The binder covers a surface of a DUF956 family protein made up mostly of strands and adjoining loops, where a stretch rich in proline and leucine lies among charged side chains. The binder is an antibody Fv. Its residues are marked heavy or light and numbered sequentially along each chain, and residues with no chain name belong to the target. All structures and outcomes here are computed, and no binding has been measured.

Target sequence: MIAPRTSRALNAQTELTTRGNLLQGPLPRPGTWELGETGIDFVPEDPARGRTQVRWEDVDEVRCDIVREHVRSLTVETVTGERAVMIAADSLGVLRTIAAHVGRDRLVDVNAAG

Starting design: VH: QVQLQESGPGLVKPSETLSLTCTVSGFSDDLYSWHWVRQAPGKGLEWLGVIFLSGITHYNTPFTSRLTISVDTSKNQFSLKLSSVTAADTAVYYCARYDSTAFDHWGQGTLVTVSS VL: EIVLTQSPDFQSVTPKEKVTITCRASQSVSSYLHWYQQKPDQSPKLLIKHASTLESGIPSRFSGSGSGTDFTLTINSLEAEDAATYYCQQSYSGPLTFGQGTKLEIK

At the start, heavy W47, V50, F52 and H58 gather around target P26, and light L96 lies against L27. Heavy D30 hydrogen-bonds to H70, and light Y32 to D46 and R49. Each mutant is built on, and compared with, the best design so far, called the working design.

The first mutant combines heavy D30S, light Y92K and light G94E, and it ranks lower. The model cannot place it reliably, so its contacts are unknown. Serine may not reach H70, lysine puts a positive charge where tyrosine rested on R49, and glutamate adds bulk and charge near P26 and L27. Any of these could be responsible.

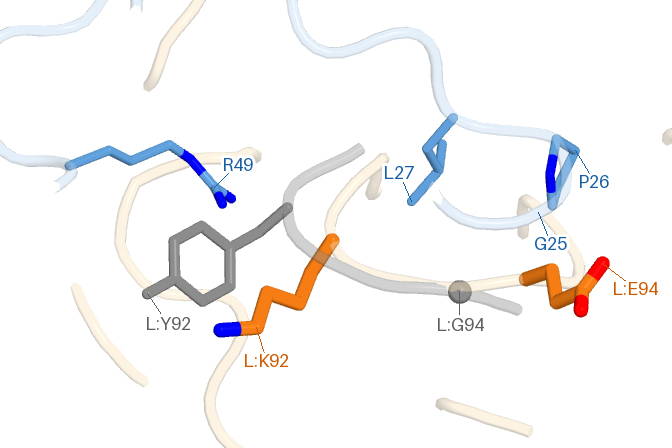
Light Y92K and G94E near target P26, L27 and R49, with old side chains in gray, new ones in orange and target residues in blue. These views use one predicted model apiece and draw its polar contacts as dashes; the text follows the consensus of the predictions, so the two can differ.

Heavy S54I is expected to reduce affinity. The serine only grazes D65, R72 and S73, and no dependable binding arrangement emerges for the mutant. A branched, nonpolar side chain may fit this polar edge poorly.

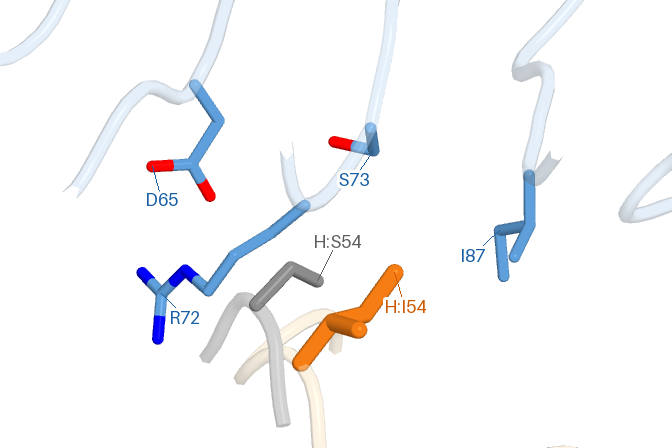
Heavy S54I beside target D65, R72, S73 and I87.

With heavy F52E and light Y92D, the modelled interaction gets weaker. The original rings lie against L23, P26 and P28 and against R49, respectively. The mutant's placement is uncertain, but a carboxylate facing leucine and proline is a plausible liability.

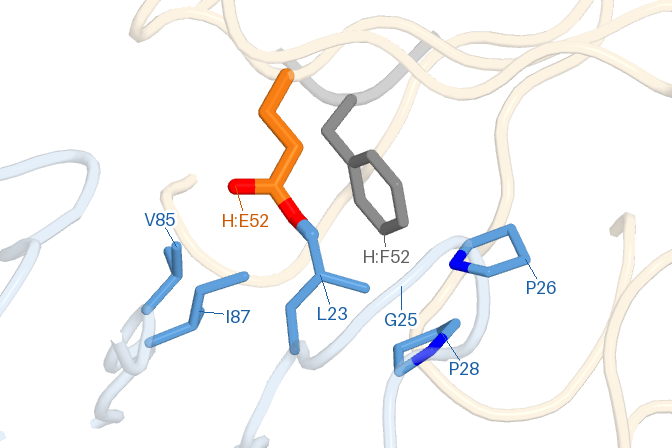
Heavy F52E with target L23, P26, P28 and I87.

Heavy V50A with light S91D comes out behind in the prediction, again without a trustworthy structure. Alanine offers P26 less surface than valine does, and aspartate brings charge to a position that skims L27. The two effects cannot be separated.

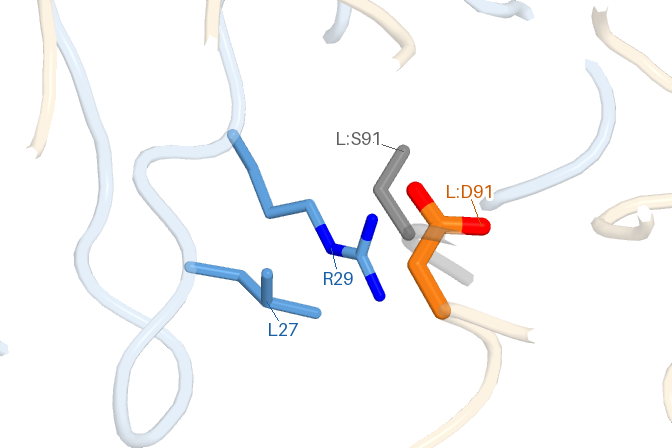
Light S91D near target L27 and R29.

The mutant carrying heavy D30I and T101D ranks higher and becomes the working design. Heavy position 30 trades its hydrogen bond to H70 for nonpolar contact with I87, while heavy position 101 has no lasting target contact before or after. The heavy L31 backbone also gains a hydrogen bond to N21, and light L96 reaches P26. Hydrophobic packing is a reasonable explanation, although neither mutation is tested alone.

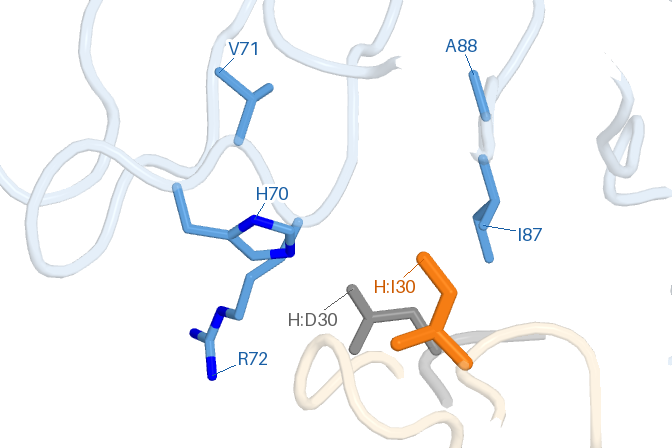
Heavy D30I with target H70, R72 and I87.

Together, heavy I30V, Y98F and D99Y are expected to enhance affinity, and all three are carried forward. Valine keeps the contact with I87, phenylalanine keeps that with P28, and the new tyrosine brushes E45 where aspartate had no stable partner. Heavy D101 now forms a salt bridge with R29, while heavy S100 loses its packing with P30 and light L96 with P26. The salt bridge may outweigh these losses, but no single mutation can be credited.

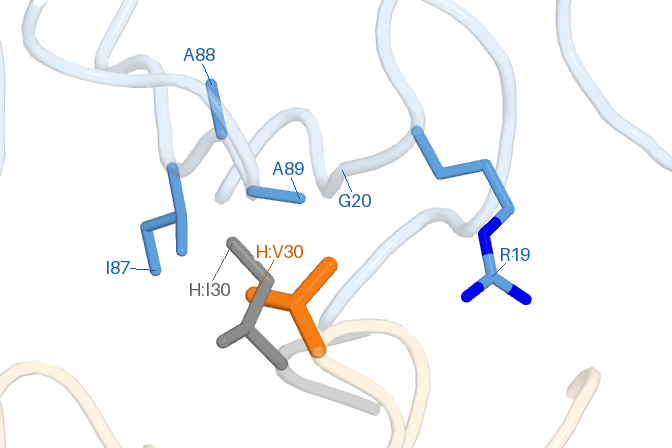
Heavy I30V near target R19, G20, I87 and A89, with the old binder laid onto the new pose.

Heavy F52E with heavy H58Y ranks far lower and yields no reliable complex. In the working design, heavy F52 sits against L23, P28 and I87, and heavy H58 covers G25 and P26 while hydrogen-bonding to the G25 backbone. Glutamate probably suits the nonpolar patch badly, and the longer tyrosine may not preserve that bond.

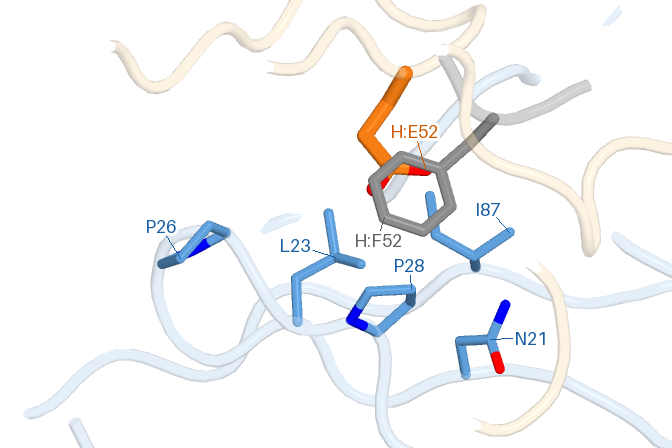
Heavy F52E among target N21, L23, P26, P28 and I87.

Heavy I56V makes the modelled interaction much stronger and joins the working design. Isoleucine rests on L23, whereas valine, one carbon smaller, meets R72 and I87. Heavy Y99 gains contact with P30, and the heavy S54 backbone gives up a hydrogen bond to R72. The smaller side chain may let the loop seat better, though the contacts do not fully explain so large a gain.

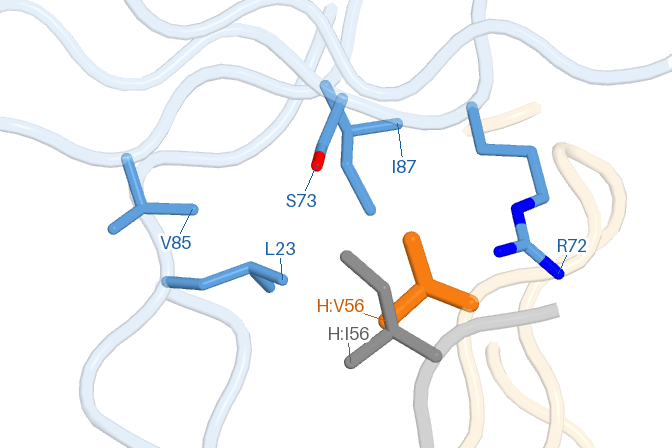
Heavy I56V with target L23, R72, S73 and I87.

The combination of heavy D29Y, F52V and Y99K falls far behind in the prediction. Its binding geometry is unresolved, but each mutation replaces an engaged side chain. Heavy D29 forms a salt bridge with R19, heavy F52 covers the nonpolar patch, and heavy Y99 lies on P30 and hydrogen-bonds to E45. Losing the charge or either ring could be costly.

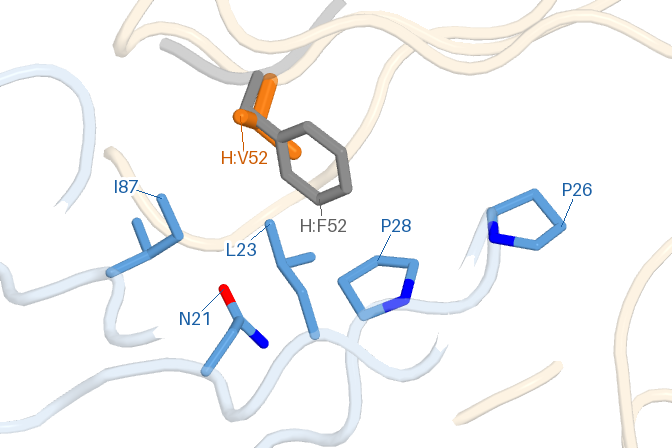
Heavy F52V facing target L23, P26, P28 and I87.

Heavy V56E leaves predicted affinity about the same, and the working design keeps valine. Glutamate retains contact with I87, exchanges R72 for L23 and hydrogen-bonds to S73, but it also approaches the like-charged D65. The new bond and the repulsion may roughly cancel.

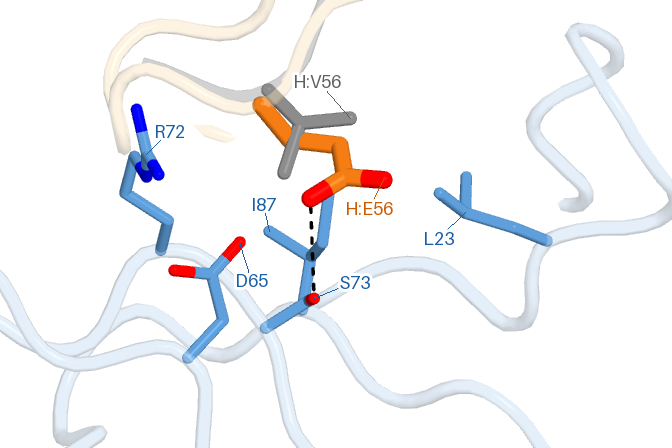
Heavy V56E with target L23, D65, S73 and I87.

Heavy V56D is expected to reduce affinity greatly. Aspartate loses valine's packing with R72 and I87 and sits near D65, and heavy F52 loses touch with I87. Since glutamate is tolerated, charge alone is an unlikely cause. The shorter acid appears to incur the repulsion without the compensating contacts.

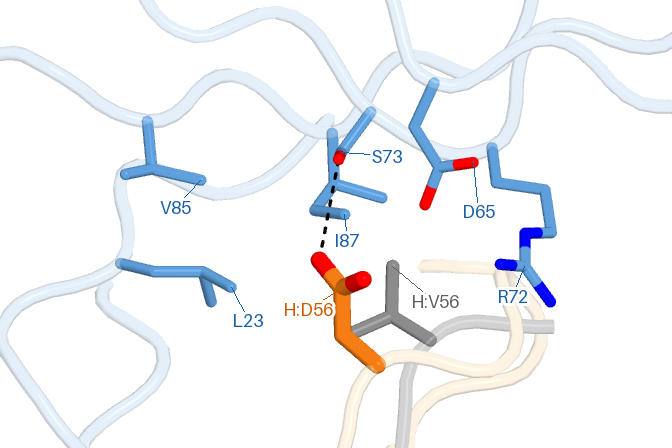
Heavy V56D with target D65, R72, S73 and I87.

With light Y32G and L96R, the modelled interaction becomes much weaker, and the binder's position is uncertain. Glycine removes the side chain that lies against R49 and hydrogen-bonds to it. Arginine puts a long, charged group where leucine met L27. Either change could account for the loss.

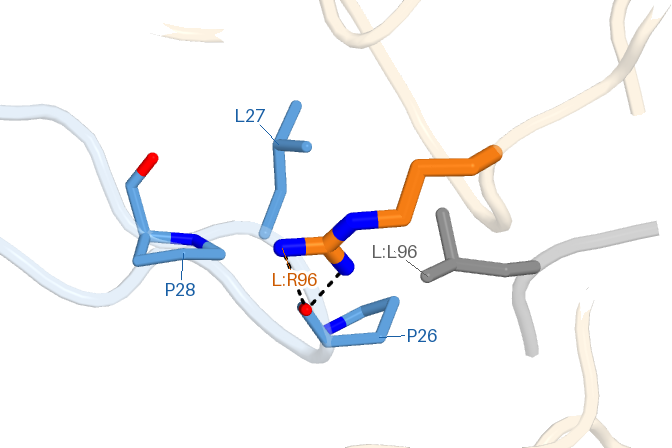
Light L96R beside target P26, L27 and P28.

Heavy S54R paired with heavy Y99I ranks lower. Arginine keeps the backbone bond to H70 and the contact with R72, extends over H70 and I87, and bonds to the backbone of A88 and A89 in place of that of R72. Isoleucine, however, holds neither P30 nor E45 as tyrosine did. That loss may dominate, or the arginine's added contacts may be worth less than they appear.

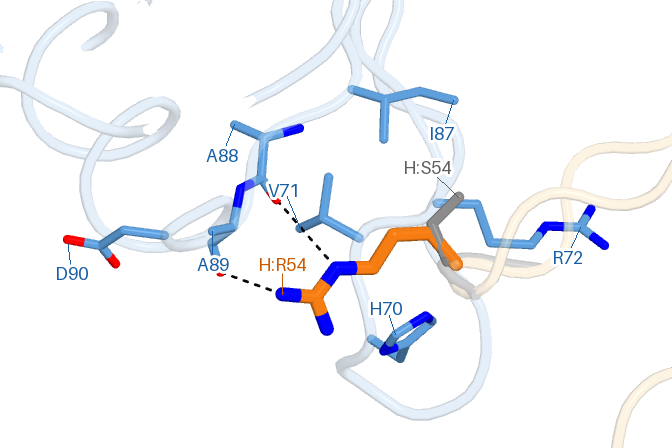
Heavy S54R with target H70, R72, I87, A88 and A89.

Heavy Y99F on its own comes out behind in the prediction. The ring still lies against P30 and E45, but without the hydroxyl it cannot hydrogen-bond to E45. The backbone bonds from light S91 and Y92 to R29 also disappear, while heavy V30 gains contact with R19. The hydroxyl thus seems to matter, perhaps also by steadying the neighbouring polar contacts.

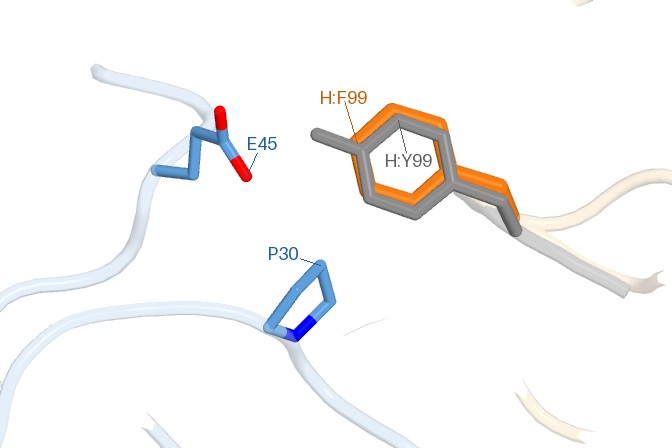
Heavy Y99F against target P30 and E45.

The mutant with heavy F52H, G55N and H58V ranks far lower. Histidine at heavy 52 keeps L23 and P28 but loses I87. Valine at heavy 58 keeps P26 but neither covers G25 nor bonds to it, and asparagine, like glycine, only skims R72. Heavy L31, V50 and V56 also lose their packing with P30, P26 and R72, respectively, suggesting a general loosening that cannot be assigned to one mutation.

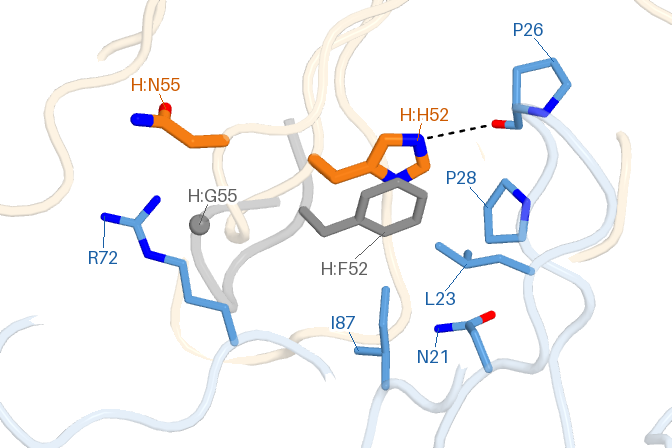
Heavy F52H and G55N near target L23, P28, R72 and I87.

The best design overall is the one completed by heavy I56V. It differs from the start by heavy D30V, I56V, Y98F, D99Y and T101D, ranks far higher, and has a confidently predicted interface.

Final design: VH: QVQLQESGPGLVKPSETLSLTCTVSGFSDVLYSWHWVRQAPGKGLEWLGVIFLSGVTHYNTPFTSRLTISVDTSKNQFSLKLSSVTAADTAVYYCARFYSDAFDHWGQGTLVTVSS VL: EIVLTQSPDFQSVTPKEKVTITCRASQSVSSYLHWYQQKPDQSPKLLIKHASTLESGIPSRFSGSGSGTDFTLTINSLEAEDAATYYCQQSYSGPLTFGQGTKLEIK

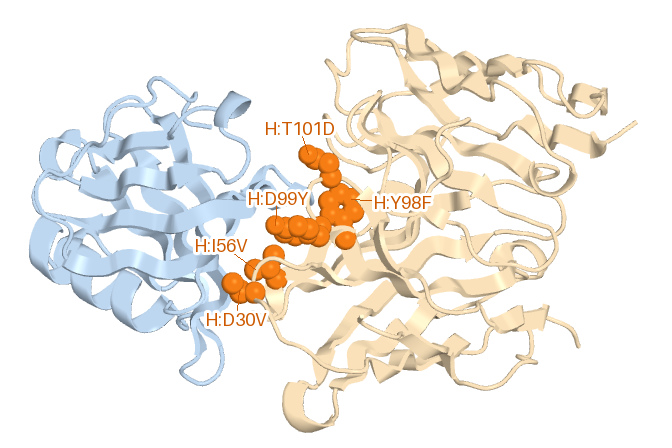
The whole final complex, with the target in pale blue, the binder in pale orange and side chains that differ from the start as orange spheres.

Against this target, the predictions favor a largely nonpolar and aromatic centre. Heavy F52 covers L23, P28 and I87, heavy W47, V50 and H58 surround P26, heavy F98 meets P28, and light L96 meets L27. Small hydrophobic residues suit the flanks, with heavy V30 against A89 and heavy V56 against R72 and I87. At heavy 56, valine ranks far above isoleucine, and glutamate does about as well as valine.

Around this centre, the predictions favor matched polar partners: acids at heavy 29 and 101 for R19 and R29, serine at heavy 54 for the R72 backbone, histidine at heavy 58 for the G25 backbone, and tyrosines at heavy 99 and light 32 for E45 and R49. Single mutations argue against aspartate at heavy 56, phenylalanine at heavy 99 and, in the starting design, isoleucine at heavy 54. Replacing heavy F52 or H58, or light Y32, Y92 or L96, also appears unfavorable, although that evidence comes only from combined mutations.